# Minibinder design against a bacterial glutathione peroxidase

The target was a bacterial glutathione peroxidase, from a family of enzymes that reduce peroxides. The site consisted mostly of loops and helices, with a tryptophan contributed by a strand.

Target sequence: MMHRRAFLSLAALAAASPTLASGSDAARGVYRFTLDGLDGNPLALDRFSGKVLLVVNTASKCAYTPQYEGLEALWRRYSARGLVLIGVPSNDFGQQEPGNSQQIKEFCTQTYQVSFPMAARTIVRGAKADPLYKAFEQALGDDGVPGWNFHKVLVGRDGRPVAGFASRIRPQDNRITLAIEAALAKA

Starting minibinder, 88 residues: DIEEEKQKIFDKYIEELEKELKEFAKDIKDPEARDELEKEIDELIVEFKKNYEKWKKRGLFKSPEEFDKWQRMMKEELLRELKREYKR

Structure prediction before any mutation:
Amino acid sequence: MMHRRAFLSLAALAAASPTLASGSDAARGVYRFTLDGLDGNPLALDRFSGKVLLVVNTASKCAYTPQYEGLEALWRRYSARGLVLIGVPSNDFGQQEPGNSQQIKEFCTQTYQVSFPMAARTIVRGAKADPLYKAFEQALGDDGVPGWNFHKVLVGRDGRPVAGFASRIRPQDNRITLAIEAALAKA
Amino acid sequence: DIEEEKQKIFDKYIEELEKELKEFAKDIKDPEARDELEKEIDELIVEFKKNYEKWKKRGLFKSPEEFDKWQRMMKEELLRELKREYKR
């Protein structure tokens, strides 16, 4: 007679495995992705499931770098209501983010007091773009593809990209804040 | 002195930038879009002056030549971005 413990162990593992079919990855939207974090740890987006995301490709030596101040203000204004702001440093436009992760982190925190999550330097455009940015392009077309530094992509609570905002549009602009409010209002 | 020279470069740059951006805005045919862009330009100029004070305190650029090069590249990038956006 088989011991009950050994048999149940094997059967329990086998029964749990069939539910791991990956047919729900599309239902998770962008939360399925993981970026490299600026602090050296993975930045897994699934920890933000159900949150509205504002994803912004950034640079330290860009005309729009002062927008960090407005981005931090958005983060502080909306975080308690379910916004997560994610900065994504990139060297894709004019080589304006040449520093290593430590230099980028020091710049953001010391000059602009950035406290929102930041990825490590990432490719955001072209054939080698991070899968997250390919998903933005697939969902929004050209509006999901950064044309320059400080392009913003808004993602709804269901993990689906809903809007892109050109680099010159400031974080405090009503086009962005009204879109954030609308996304946050959805359950 | 290095900081005084950078201030002169910034003052010239900001004056030239404002002029060129406003000249671009005059070519915008939609009056509401034109007025909105002109307001955004004014706000941008204020923001650059404020941000320059932050960079000055940090000593971010060591040489007037490095600063001048960066300012000129930044102006070209802003104009290119605006032209791309207002094509449509």

All structures and binding outcomes here were computational estimates, and none was measured. Each variant was built on the best design so far, called the current lead, and compared with it.

## Helices 2 and 3 near target P66 and R170

The first variant combined E47I in binder helix 2 with E85D and Y86F in helix 3. The starting design could not be placed reliably on the target, so the old residues had no known partners. Computed binding went down. The variant's placement was also uncertain, leaving no contacts to explain the drop.

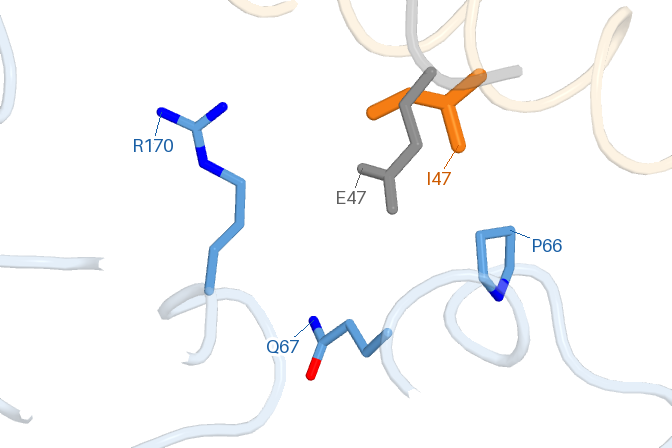
E47I near target P66, Q67 and R170, with the old side chain in gray, the new one in orange and the target's residues in blue. Only one of the repeated predictions is pictured each time, with dashes for its possible hydrogen bonds; a bond that most other predictions lack is treated as absent in the text.

E47D and E85R were then made on the same unplaced starting design. The pair ranked about the same and was not kept. D47 lay against target P66 and formed a salt bridge with R170. R85 hydrogen-bonded to target Y64 but came close to R168, where repulsion may have offset any gain.

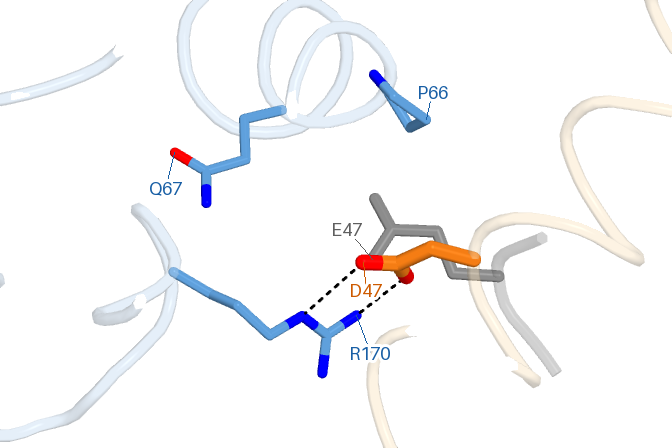
E47D with target P66, Q67 and R170.

Another variant paired E47D with N51L, again with no reliable earlier contacts. It was predicted to strengthen binding greatly and became the current lead. D47 met target P66 and R170 as before, while L51 settled against T65, P66 and Y112. Leucine plausibly suited those ring and methyl surfaces, though N51L was never tested alone.

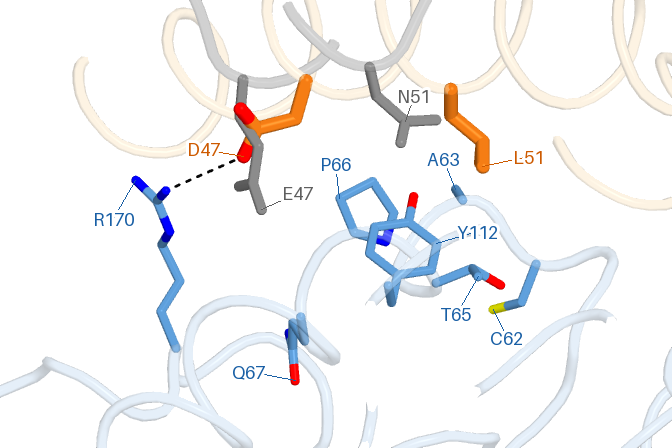
N51L and E47D with target A63, T65, P66, Y112 and R170.

## The loops around target K61 and Q96

W70I, M74N and E77Q changed helix 3. W70 had rested on target K61 and hydrogen-bonded to its backbone, M74 had touched A63 and W148, and E77 had hydrogen-bonded to Q96 and W148. Computed binding rose sharply, and all three were carried forward. I70 lay against target K61 and Q96, and Q77 stayed against W148. N74 hydrogen-bonded to Q96 and the backbone of K61 and A63. A short amide probably suited that exposed backbone, although the credit belonged to the set.

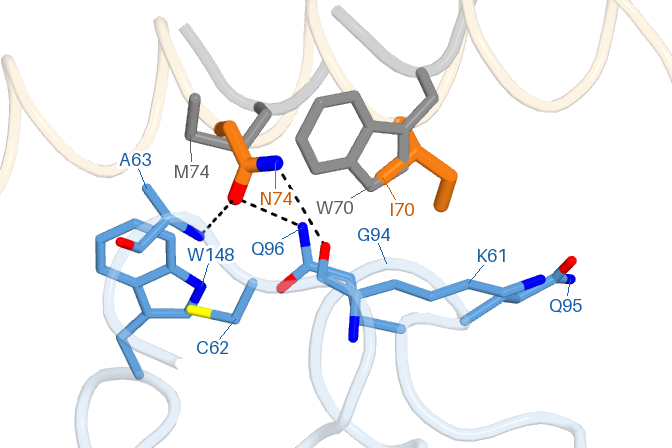
M74N and W70I with target K61, C62, A63, Q96 and W148.

W55V and E66Q altered both neighbors of the binder's connecting loop. W55 had covered target K61 and F107 and hydrogen-bonded to the S60 backbone, while E66 had formed a salt bridge with K61. This variant ranked far worse and could no longer be placed with confidence. Losing the large ring, the charge or both may have undone the hold on K61.

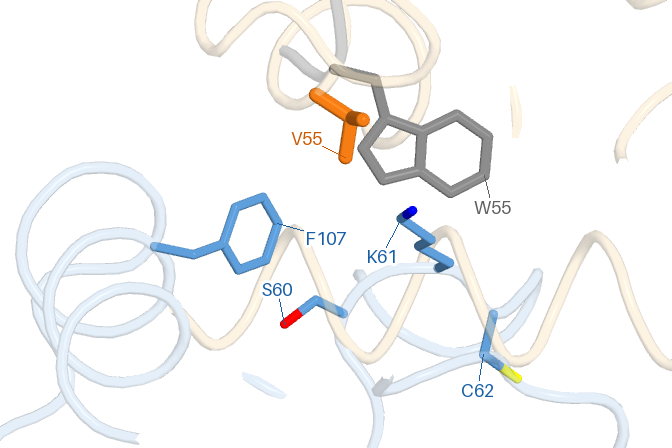
W55V with target S60, K61, C62 and F107, the variant laid onto the earlier design's pose.

## The edge at target R168

E40M and E85Q removed acids from helices 2 and 3. Both glutamates had paired with target R168, and E85 also with R175. The change was predicted to be highly damaging. Neither new residue kept a steady contact, and binder L82 lost R168 too. Removing both charges together likely released this edge.

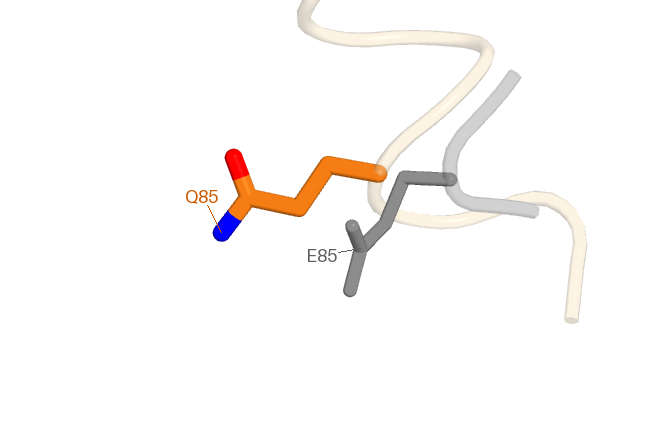
E85Q, with the old binder laid onto the new pose and no target residue close enough to draw.

Next came D47E, L79I and E85A. D47 had touched target P66, L79 had no stable partner, and E85 had bridged to R168 and R175. The set was predicted to be tolerated, and the lead stayed. E47 formed a salt bridge with target R170, I79 remained out of contact, and A85 touched R168. The charge at 85 therefore seemed dispensable, at least with E40 present.

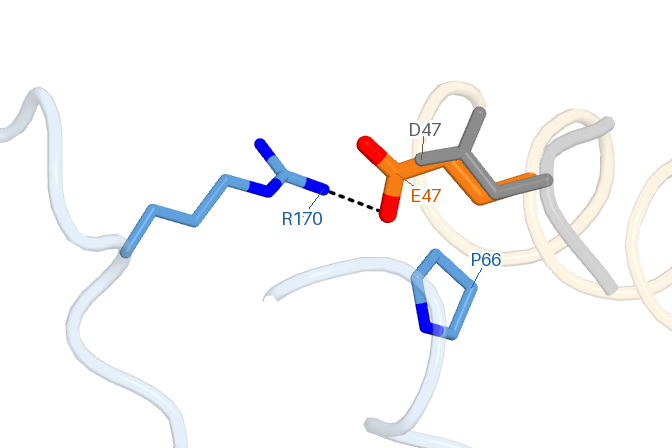
D47E with target P66 and R170.

L51H, E85Q and Y86L were tried together. L51 had sat against target T65 and P66, E85 had its arginine partners, and Y86 had hydrogen-bonded to R168. The variant was expected to be a much weaker binder. H51 retained only P66, Q85 grazed A166 and R168, and L86 leaned on R168. The binder shifted, and its W55 lost target S60, K61 and F107. That displacement may have been the cost, but no single replacement could be blamed.

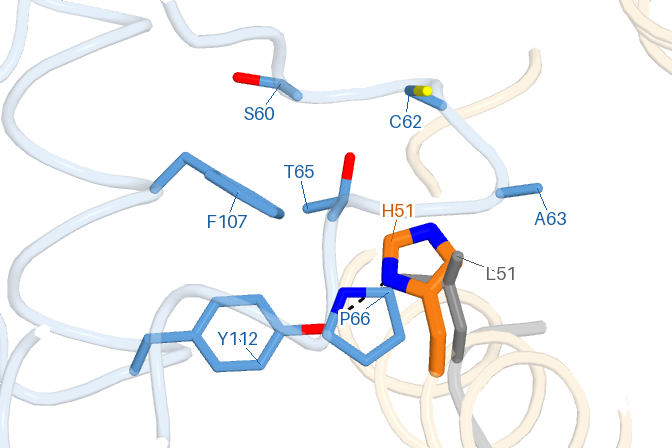
L51H with target A63, T65, P66, F107 and Y112.

## The center of the site and its flanks

L60F changed the binder loop where it met target S60, K61 and F107. It came with N74D, at the asparagine bonded to Q96 and the K61 and A63 backbone. Computed binding fell steeply. F60 kept the same neighbors, but D74 lost the K61 backbone bond and its contact with C62. Aspartate cannot donate a side-chain hydrogen bond as asparagine does, a possible cause alongside the added bulk at 60.

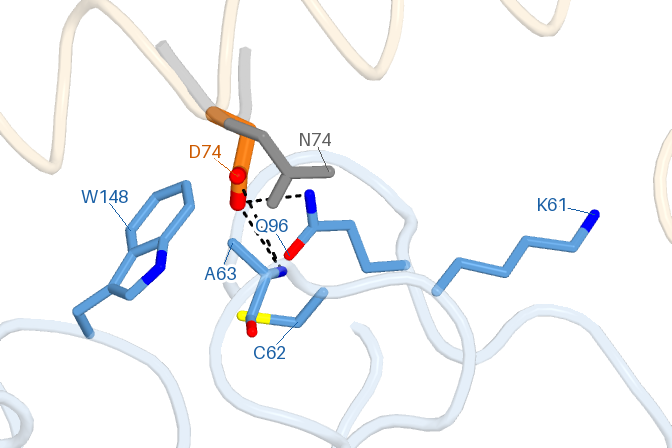
N74D with target K61, C62, A63, Q96 and W148.

L51N, R58A and E85A replaced the leucine against target T65 and P66, an arginine hydrogen-bonded to Q110 and T111, and the glutamate beside R168. Predicted binding was essentially unchanged, so the lead was retained. N51 stayed against target P66 and hydrogen-bonded to Y112 and the C62 backbone. A58 touched F107, A85 touched R168, and binder K54 gained a salt bridge with target E69. The new polar contacts may have compensated, and leucine was evidently not essential at 51 in this setting.

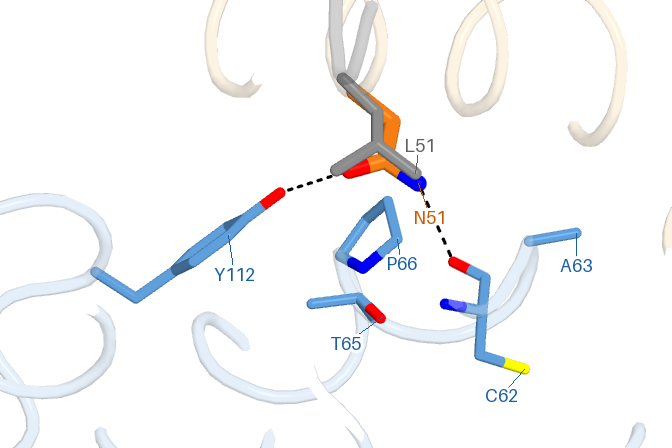
L51N with target C62, A63, T65, P66 and Y112.

E43W, E66Q and Y86E affected both flanks. E43 had paired with target R170, E66 with K61, and Y86 had hydrogen-bonded to R168. Together they were predicted to weaken binding severely. W43 lay against R170, Q66 had no lasting contact, and E86 hardly reached R168. E66Q had now featured in repeated large losses, suggesting that its salt bridge mattered, though it was never isolated.

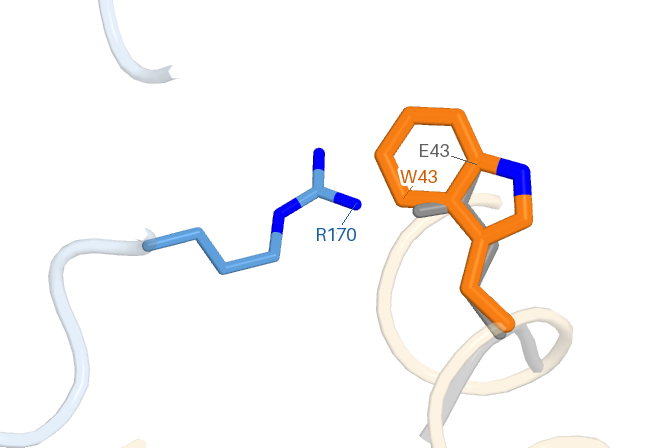
E43W beside target R170.

E43D and L82A shortened the residues that bridged to target R170 and rested on R168, respectively. Computed binding held level, and neither was adopted. D43 only brushed R170, and A82 had no steady partner. Both original contacts thus appeared peripheral.

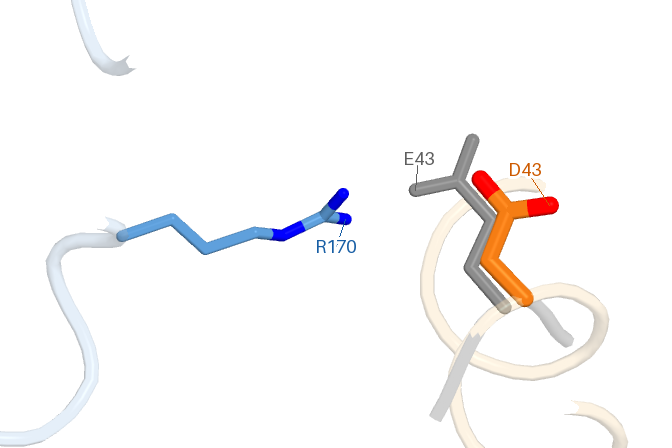
E43D beside target R170.

## The helix faces along target Y64, A63 and G94

D47E was combined with E81D. D47 had touched target P66, while E81 had only skimmed W148, A166, S167 and R168. The variant ranked better and became the current lead. E47 kept P66 and paired with R170, which binder E43 gave up. D81 hydrogen-bonded to target Y64 and lay against R168. The shorter acid may have fitted there more snugly, although either replacement could have contributed.

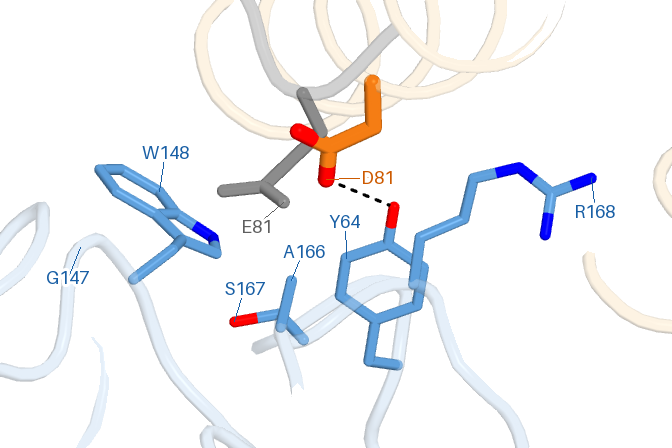
E81D with target Y64, W148, A166, S167 and R168.

L51N and Q77E restored two starting residues. In this lead, L51 had touched target A63 and P66, and Q77 had rested on W148. Computed binding dropped substantially. N51 kept those neighbors and bonded to the A63 backbone, while E77 touched G147 and W148. Binder N74 lost its K61 backbone bond, and L78 lost A63. Since N51 had been tolerated earlier, the charge at 77 was the likelier culprit, though the background had also changed.

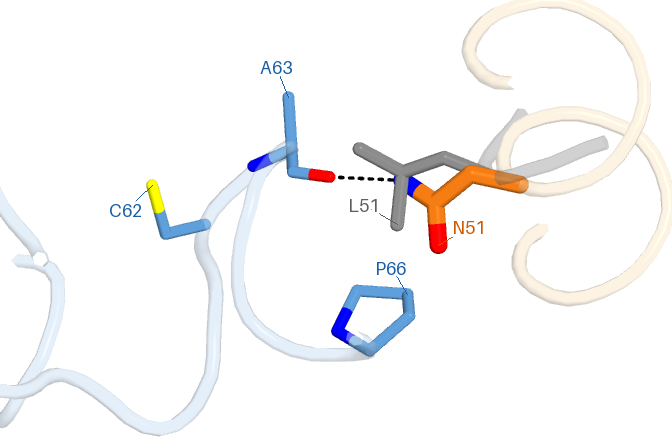
L51N with target C62, A63 and P66, the old binder laid onto the new pose.

W55K, L60I and E85D followed. W55 had contacted target S60, K61, C62 and F107, L60 had shared most of that patch, and E85 had touched R168 and paired with R175. A much weaker binder was predicted. I60 kept its neighbors and D85 bridged to R168, but K55 made only glancing contact with Y112, and the binder shifted. As with valine, losing the tryptophan's broad ring was a plausible cause.

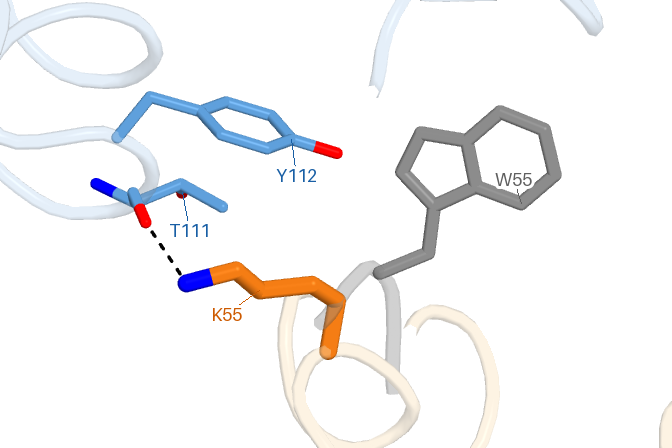
W55K with target T111 and Y112, the old binder laid onto the new pose.

I45K, F48Q and M73Q swapped nonpolar residues for polar ones. I45 had no consistent target contact, F48 had touched A63, and M73 had touched G94. The set was predicted to be advantageous and was kept. K45 stayed out of contact. Q48 hydrogen-bonded to the target's A63 backbone, Q73 to Q96 and the G94 backbone, and binder E40 gained a salt bridge with R170. The amides probably satisfied polar groups that the old side chains could only cover, but their separate effects were unknown.

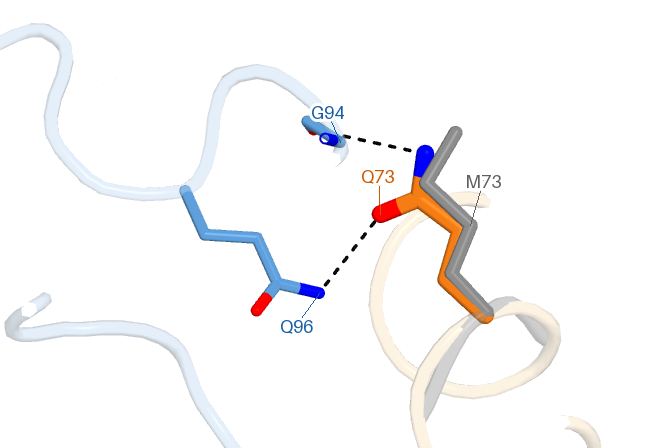
M73Q with target G94 and Q96.

## What this target wanted from a binder

That last variant was the best overall, ranking far above the start with a confidently modeled interface. It carried I45K, F48Q, N51L, W70I, M73Q, M74N, E77Q and E81D, with position 47 back at glutamate.

Final sequence: DIEEEKQKIFDKYIEELEKELKEFAKDIKDPEARDELEKEIDELKVEQKKLYEKWKKRGLFKSPEEFDKIQRQNKEQLLRDLKREYKR

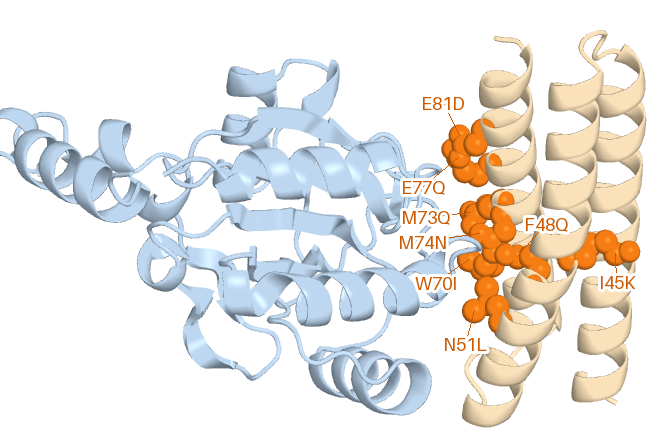
The final complex, with the target in pale blue, the binder in pale orange and side chains differing from the start as orange spheres.

With the caveat that replacements always came in groups, the predictions favored neutral amides at binder positions 48, 73 and 74, bonded to the target's backbone at K61, A63 and G94 and to Q96. They favored Q77 against target W148, and W55, L60 and I70 around K61, with E66 balancing its charge. Leucine at 51 suited target P66, though asparagine could sometimes serve.

At the edge, the predictions favored acids at binder 40, 47 and 81, near target R168, R170 and Y64. Binder positions 43, 58, 82 and 85 accepted smaller side chains. The changes to avoid were those seen in large predicted losses: replacing W55, neutralizing E66, putting an acid at 74 or 77, or removing the charges at 40 and 85 together.